Client: The target is a CdiI immunity protein domain-containing protein from Actinomycetes: MTADPRAELLAVFDDLRALLSQPDNDFSWSSWFGADDALAEVDEISAAIRAARTAADLPKFEIRSLFVPTGPVQEVSLSSGWGARFLTLADRCDAALEATS

My starting design is an 83-residue minibinder: MTLEELFEAFRYRLEKFFESAEEKGISPEELRERFENYTEASLEAMMSWAEANEDEGLTDDDYELIEEALEEAVEIYEERLAR

Folding the sequences together gives this model.
């Protein structure tokens, strides 16, 4: 378990943002229409994570909605060739969310 | 994660998809194409997840739930077209 799950969530989202910023991503099978949609949503959720004062304030459903199997991160990662990185991010995200319980 | 939790997340993502399409002014022709791609990818993800997480494979009830989720997606799409 991480000592600071909020800090770990932010680290996951920083890494995710970097991956989604790559110029060769394919968004065409995901719920995102392009990189601008993806980055805007990641930034919105990161801001909510930073603003949270307690675990109850964390946007846990919104975070999980990105990483679920039908979510846009998995789909973009497979379409864009970084599925292994997705698996690592998803594991880190799950562990951090579990630590907030 | 339960199949019900997966469907709740899917409904949320679907609403975000349609909200973004309105904000961007996506043409009806492009929206249909993207909706079909997105729902096809989502179906494949649901089936793969269910198969990986079921000891005995998918039950008839599991298939019905997945079918219902996709029918809801189509209903939302049609409502958005009708305004």
């Amino acid at each position: 378990m991480t000592a600071d799950p909020r800090a770990e969530l932010l680290a996951v989202f920083d890494d995710l943002r970097a991956l989604l910023s790559q110029p060769d991503n394919d968004f065409s099978w995901s719920s995102w229409f392009g990189a601008d949609d993806a980055l805007a949503e990641v930034d919105e959720i990161s801001a909510a994570i930073r603003a949270a004062r307690t675990a109850a304030d964390l946007p846990k459903f919104e975070i999980r909605s990105l990483f679920v199997p039908t979510g846009p991160v998995q789909e973009v990662s497979l379409s864009s060739g970084w599925g292994a990185r997705f698996l690592t991010l998803a594991d880190r995200c799950d562990a951090a969310l579990e630590a907030t319980s | 994660m339960t199949l019900e939790e997966l469907f709740e997340a899917f409904r949320y993502r679907l609403e975000k998809f349609f909200e973004s399409a309105e904000e961007k002014g996506i043409s009806p022709e492009e929206l249909r194409e993207r909706f079909e791609n997105y729902t096809e990818a989502s179906l494949e993800a649901m089936m793969s997840w269910a198969e990986a997480n079921e000891d005995e494979g998918l039950t008839d009830d599991d298939y019905e739930l997945i079918e219902e989720a996709l029918e809801e997606a189509v209903e939302i799409y049609e409502e958005r077209l009708a305004r």

How does it sit?

Consultant: Every structure and outcome here is predicted, not measured. Two binder helices form most of the interface. The binder's Phe17, Ala21, Ile26 and Arg34 gather around target Phe33, while its Lys24 pairs with target Asp36 and Asp37. Binder Tyr12 lies against target Phe61, and binder Leu6, Ala45, Met46 and Trp49 cover the target loop carrying Pro69 and Thr70.

Client: My substitutions are all in the binder. What about phenylalanine in place of Ala9, with arginine in place of Ser20?

Consultant: This mutant outperforms the start in silico and becomes the baseline. Ala9 touches only target Val68, whereas the ring also reaches Phe61, Arg64 and Ser65. Arg20 trades a hydrogen bond to target Asp37 for salt bridges with Asp37, Glu41 and Glu44. Fuller packing and complementary charge could both help, but their effects are not separated.

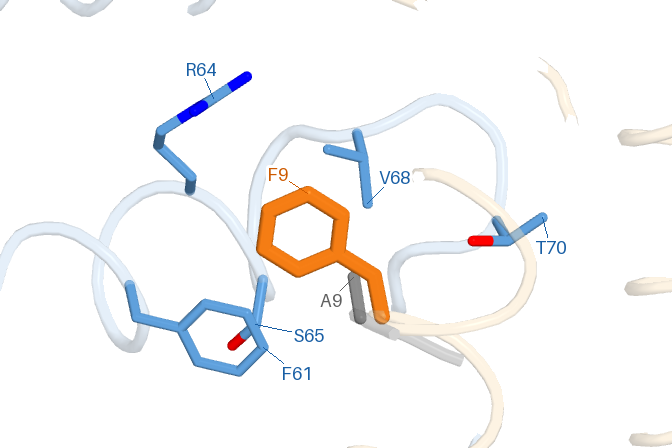
Phenylalanine (orange) in place of Ala9 (gray), with target Phe61, Arg64, Ser65 and Val68 in blue. Here and below, any dashes link polar atoms that lie close in one sampled model; some don't hold up in repeat predictions, and the text doesn't count them.

Client: Glutamine in place of Glu15?

Consultant: It ties with the baseline in silico and is not kept. Neither side chain holds a steady target contact.

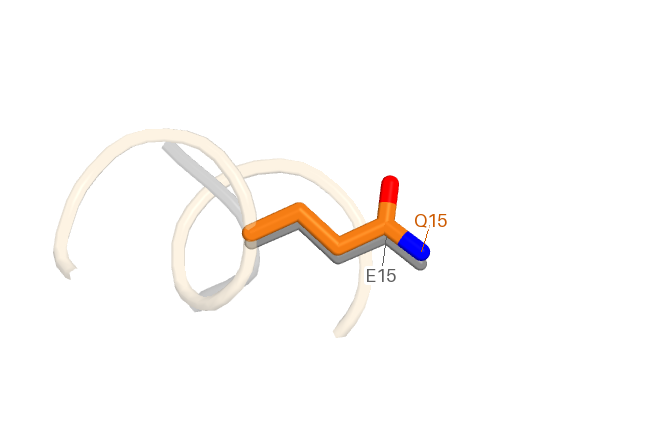
Glutamine in place of Glu15, with no target residue nearby.

Client: Leucine in place of Phe7?

Consultant: In silico it outperforms the baseline, so Leu7 carries forward. Neither residue engages the target, and although binder Met1 regains a contact with target Pro69, the contacts do not really explain the gain.

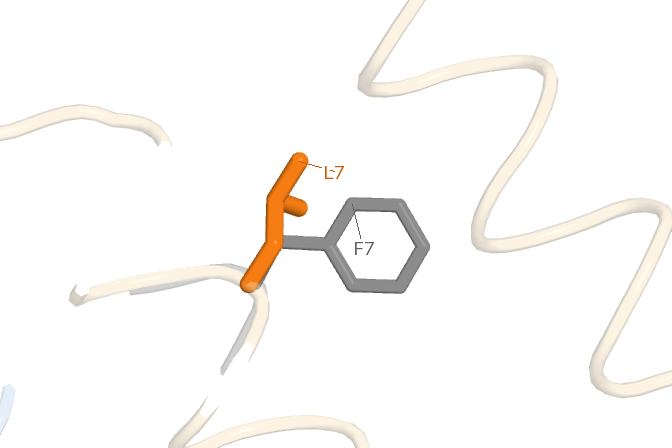
Leucine in place of Phe7, with no target residue close enough to draw.

Client: Proline in place of Phe9, with serine in place of Arg20?

Consultant: The pair underperforms in silico. Position 9 loses target Phe61 and Arg64, and the salt bridge from position 20 to target Asp37 reverts to a hydrogen bond. Proline, lacking a backbone amide hydrogen, may also disturb the first helix.

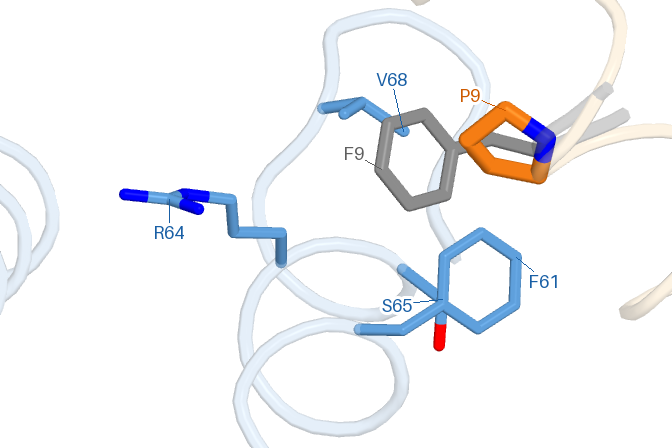
Proline in place of Phe9, beside target Phe61, Arg64, Ser65 and Val68.

Client: Isoleucine in place of Ala21?

Consultant: That underperforms the baseline in silico. Both residues touch target Phe33, so the added bulk finds no new partner. A branched side chain may fit poorly against that ring.

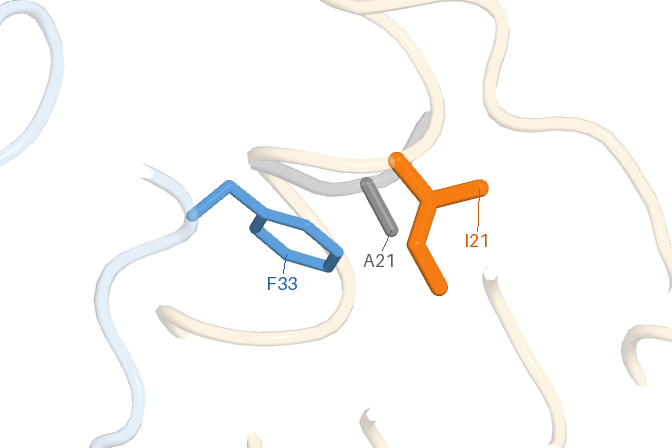
Isoleucine in place of Ala21, beside target Phe33.

Client: Phenylalanine in place of Leu6?

Consultant: It underperforms by a wide margin in silico. Position 6 still meets target Pro69, but binder Met1 loses that proline and binder Arg20 loses its salt bridge to target Asp37. Perhaps the rigid ring shifts how the helix sits.

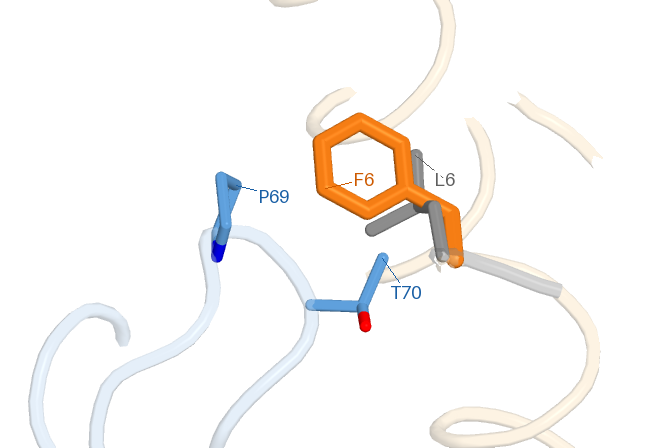
Phenylalanine in place of Leu6, near target Pro69 and Thr70.

Client: Leucine in place of Ala41?

Consultant: In silico, this mutant underperforms heavily. Leucine, on the second helix, meets target Trp29 and Glu75 as alanine does, while binder Tyr38 leaves target Ser30 and picks up Glu75. That suggests an unfavorable local rearrangement, though it hardly explains so large a drop.

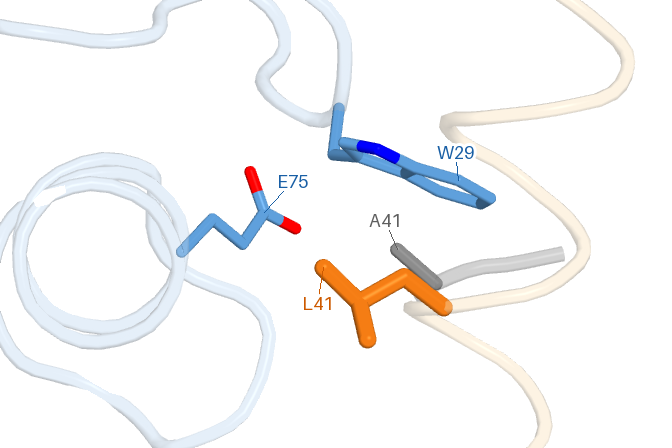
Leucine in place of Ala41, beside target Trp29 and Glu75.

Client: Histidine in place of Tyr12, with methionine in place of Arg20?

Consultant: They come out level in silico, and the baseline stays. His12 keeps target Phe61, loses Ser65 and hydrogen-bonds to Glu62. Met20 gives up the salt bridge but lies against target Trp32, Phe33 and Asp37. Gains and losses may cancel.

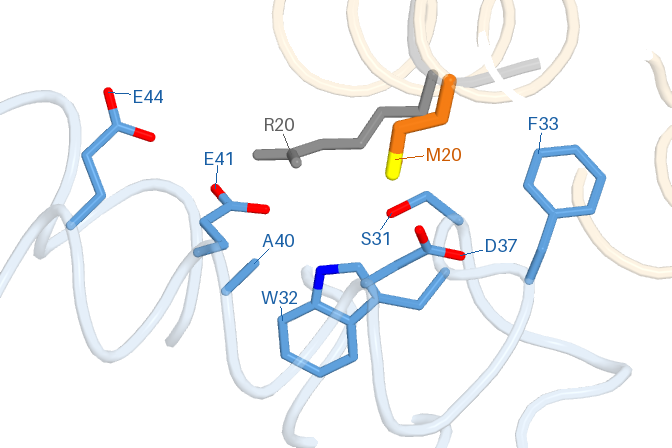
Methionine in place of Arg20, near target Trp32, Phe33, Asp37 and Glu41.

Client: Arginine in place of Phe17, with leucine in place of Tyr38?

Consultant: This combination greatly underperforms in silico. Arg17 still touches target Ser31 and Phe33, adding hydrogen bonds to the backbone of Ser30 and Ser31, while Leu38 loses target Ser30. The new bonds probably cannot repay removing two rings and partly burying a charge.

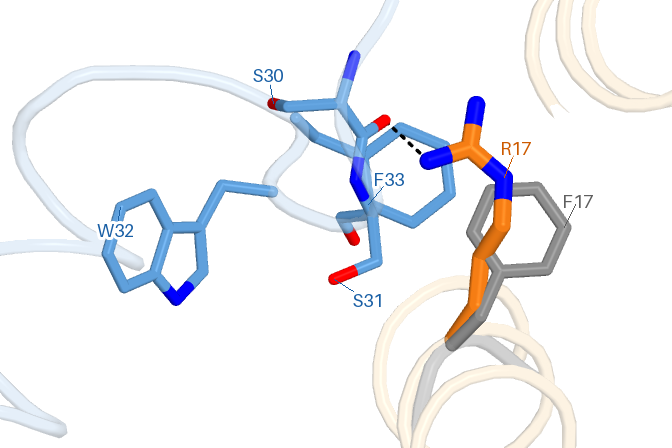
Arginine in place of Phe17, beside target Ser30, Ser31 and Phe33.

Client: Tyrosine in place of Arg34?

Consultant: It matches the baseline in silico and is set aside. Tyrosine keeps target Phe33 but drops the contact with Ser28 and the hydrogen bonds to the Trp32 and Phe33 backbone. Binder Leu31 now settles against target Phe33, which may compensate.

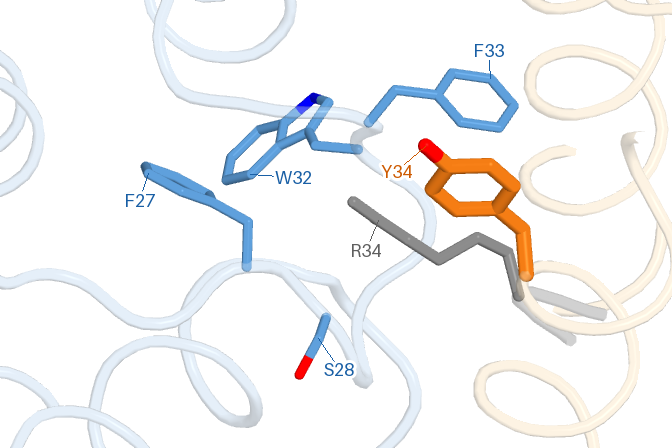
Tyrosine in place of Arg34, near target Ser28, Trp32 and Phe33.

Client: Leucine in place of Phe17, with tyrosine in place of Leu31?

Consultant: Together they underperform in silico. Leu17 retains target Ser31 and Phe33, whereas Tyr31 loses leucine's faint contact with that phenylalanine. An aromatic face at position 17 may suit this target loop better, but either substitution could be responsible.

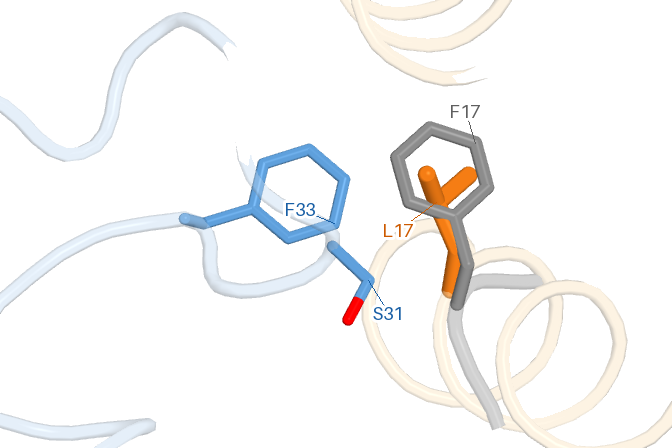
Leucine in place of Phe17, beside target Ser31 and Phe33.

Client: Asparagine in place of Arg13, with alanine in place of Ser42?

Consultant: This mutant outperforms the baseline in silico, and both substitutions carry forward. Arg13 hydrogen-bonds to target Ser31 and Ser65 and pairs with Glu41; Asn13 simply bonds to the Ser65 backbone. Binder Arg20 loses its bridge to target Asp37 but reaches the Ser31 backbone, and binder Glu5 pairs with target Arg64. Position 42 only grazes target Thr70 either way. The shorter asparagine may free room for Arg20, or alanine may steady the second helix.

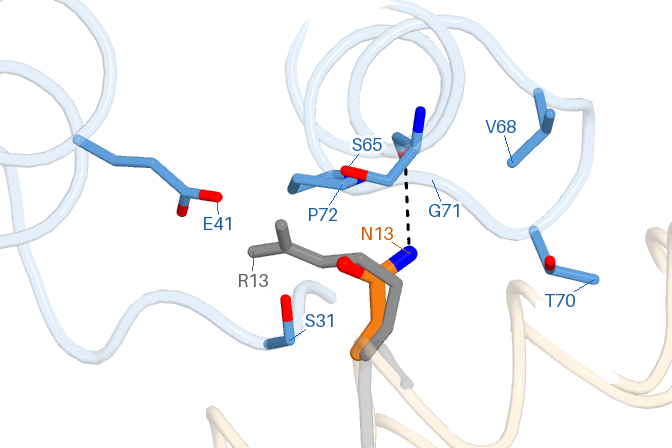
Asparagine in place of Arg13, near target Ser31, Glu41, Ser65 and Pro72.

Client: Proline in place of Leu6, with arginine in place of Tyr38?

Consultant: In silico they underperform the new baseline severely. Pro6 gains a backbone hydrogen bond with target Thr70 but loses leucine's packing against Pro69. Arg38 merely brushes target Ser30 and Ser31, where tyrosine rests snugly. Loosening both patches probably costs more than the bond returns.

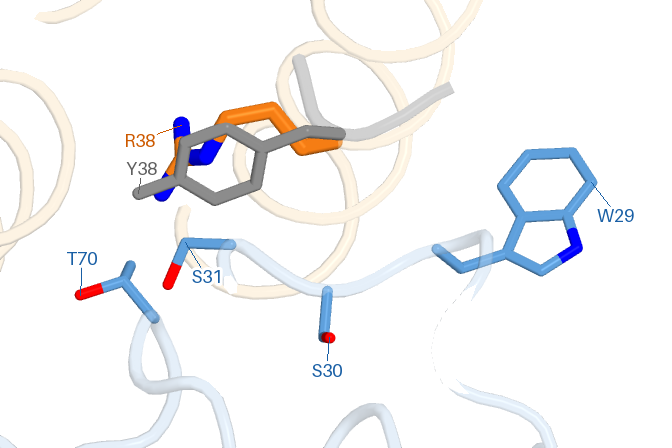
Arginine in place of Tyr38, near target Trp29, Ser30, Ser31 and Thr70.

Client: Alanine in place of Ser48?

Consultant: Performance in silico is essentially unchanged, so serine stays. Neither residue has a lasting target contact. The bridge from binder Glu5 to target Arg64 disappears without evident cost.

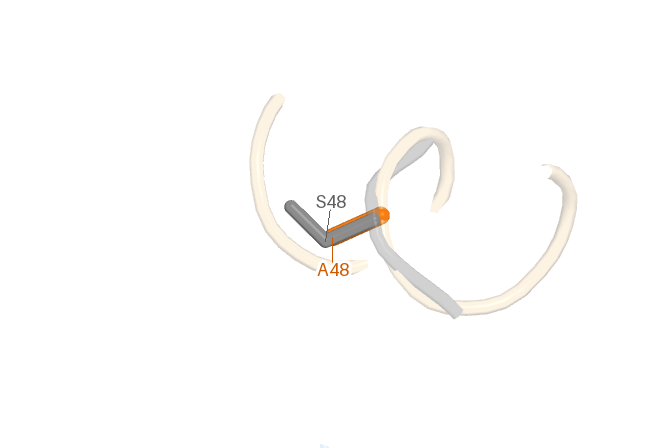
Alanine in place of Ser48, with no target residue nearby.

Client: Tyrosine in place of both Glu5 and Ala41?

Consultant: The mutant draws level in silico and is not adopted. Tyr5 gives up the bridge to target Arg64. Tyr41 leaves target Trp29, keeps Glu75, touches Thr70 and hydrogen-bonds to Gln74 and the Pro69 backbone. Size alone therefore seems not to explain leucine's result here; tyrosine's polar tip may offset its bulk.

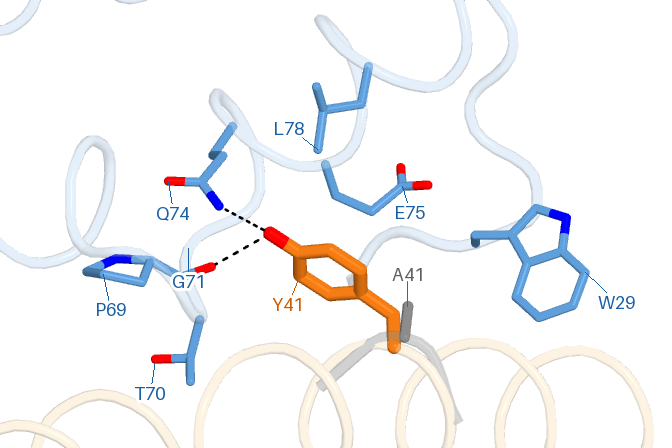
Tyrosine in place of Ala41, near target Trp29, Pro69, Thr70, Gln74 and Glu75.

Client: Glycine in place of Glu56?

Consultant: It is on a par in silico, leaving the baseline as it is. This binder loop position has no steady target partner with either residue, and the contacts lost elsewhere appear dispensable.

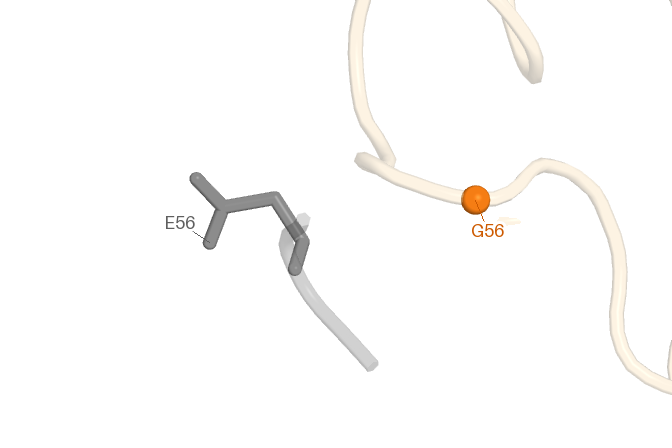
Glycine in place of Glu56, with the old binder overlaid on the new pose and no target residue nearby.

Client: Aspartate in place of Glu40, with leucine in place of Ala45?

Consultant: That pairing underperforms in silico. Asp40 loses a glancing contact with target Trp29, while Leu45 extends beyond target Thr70 to Gln74 and Glu75. A greasy side chain may suit those polar neighbors poorly, though neither substitution is isolated.

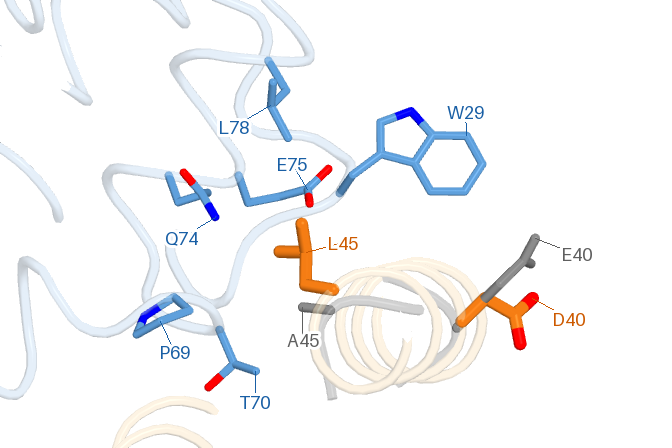
Leucine in place of Ala45 and aspartate in place of Glu40, near target Trp29, Thr70, Gln74 and Glu75.

Client: Aspartate in place of Phe17, with arginine in place of Lys24?

Consultant: In silico, the mutant underperforms by a long way. Asp17 loses target Phe33, and Arg24 keeps the bridge to target Asp37 but not Asp36. Exchanging a ring for a negative charge near an acidic surface is plausibly costly, although Arg24 may contribute.

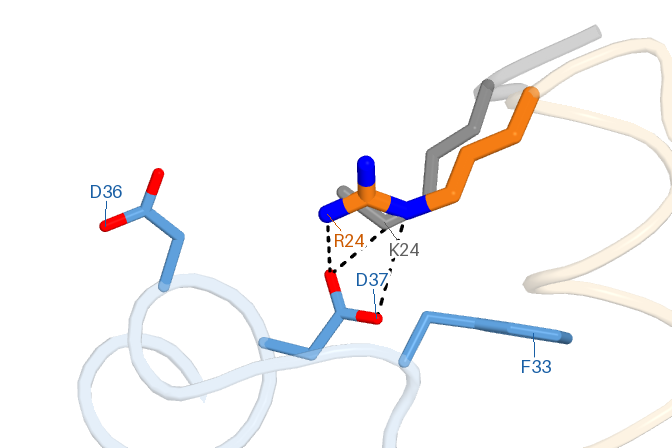
Arginine in place of Lys24, beside target Phe33, Asp36 and Asp37.

Client: Alanine in place of Glu5, with tyrosine in place of Phe9?

Consultant: The result in silico is a tie, so neither is kept. Tyr9 preserves the packing against target Phe61, Arg64, Ser65 and Val68, suggesting that either ring serves. Ala5 loses the salt bridge, which again seems expendable.

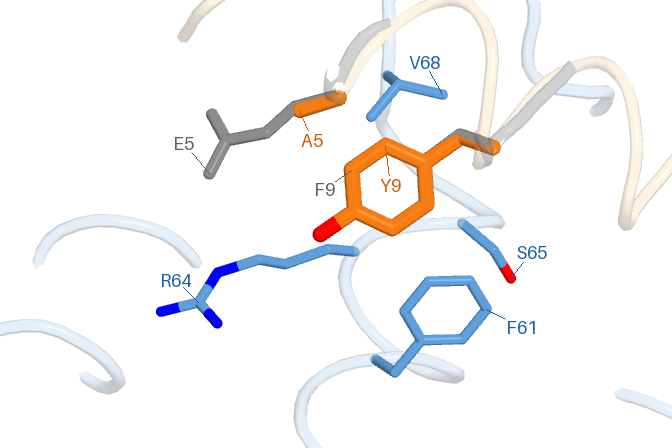
Tyrosine in place of Phe9 and alanine in place of Glu5, near target Phe61, Arg64, Ser65 and Val68.

Client: Which design is best overall?

Consultant: The one carrying Leu7, Phe9, Asn13, Arg20 and Ala42. It far outperforms the start in silico, with a confidently predicted interface. Its sequence is: MTLEELLEFFRYNLEKFFERAEEKGISPEELRERFENYTEAALEAMMSWAEANEDEGLTDDDYELIEEALEEAVEIYEERLAR

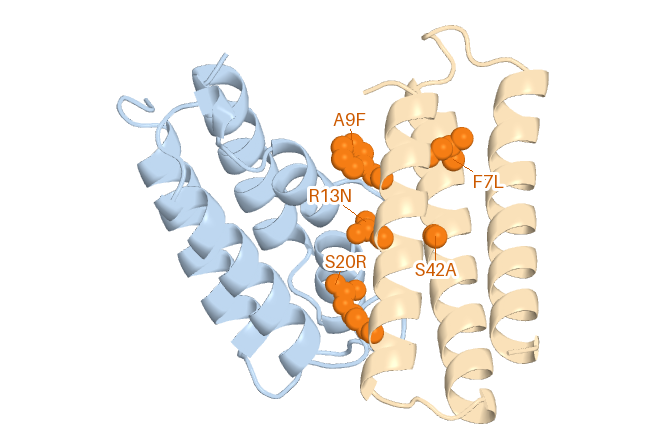
The final complex, with the target pale blue, the binder pale orange and the substituted side chains as orange spheres.

Client: What does this target want from a binder?

Consultant: The predictions favor aromatic rings at binder position 9, against target Phe61 and Val68, and at 17 and 38, along the target loop from Ser30 to Phe33. They favor binder Arg20 and Lys24 facing the target's acidic helix, although methionine at 20 is tolerated alongside His12, and Asn13 at target Ser65, together with binder Ala42. These preferences largely rest on paired substitutions.

Single substitutions support leucine at binder position 6 against target Pro69, leucine at 7 away from the interface, and alanine at 21 against target Phe33. Binder position 41 accepts alanine, or tyrosine alongside Tyr5.

In the binder, the predictions argue against Phe6, Ile21 and Leu41 and, less directly, against proline in the first helix, charge at 17 or 38, and Leu45 with Asp40. Extra hydrogen bonds do not appear to make up for lost packing.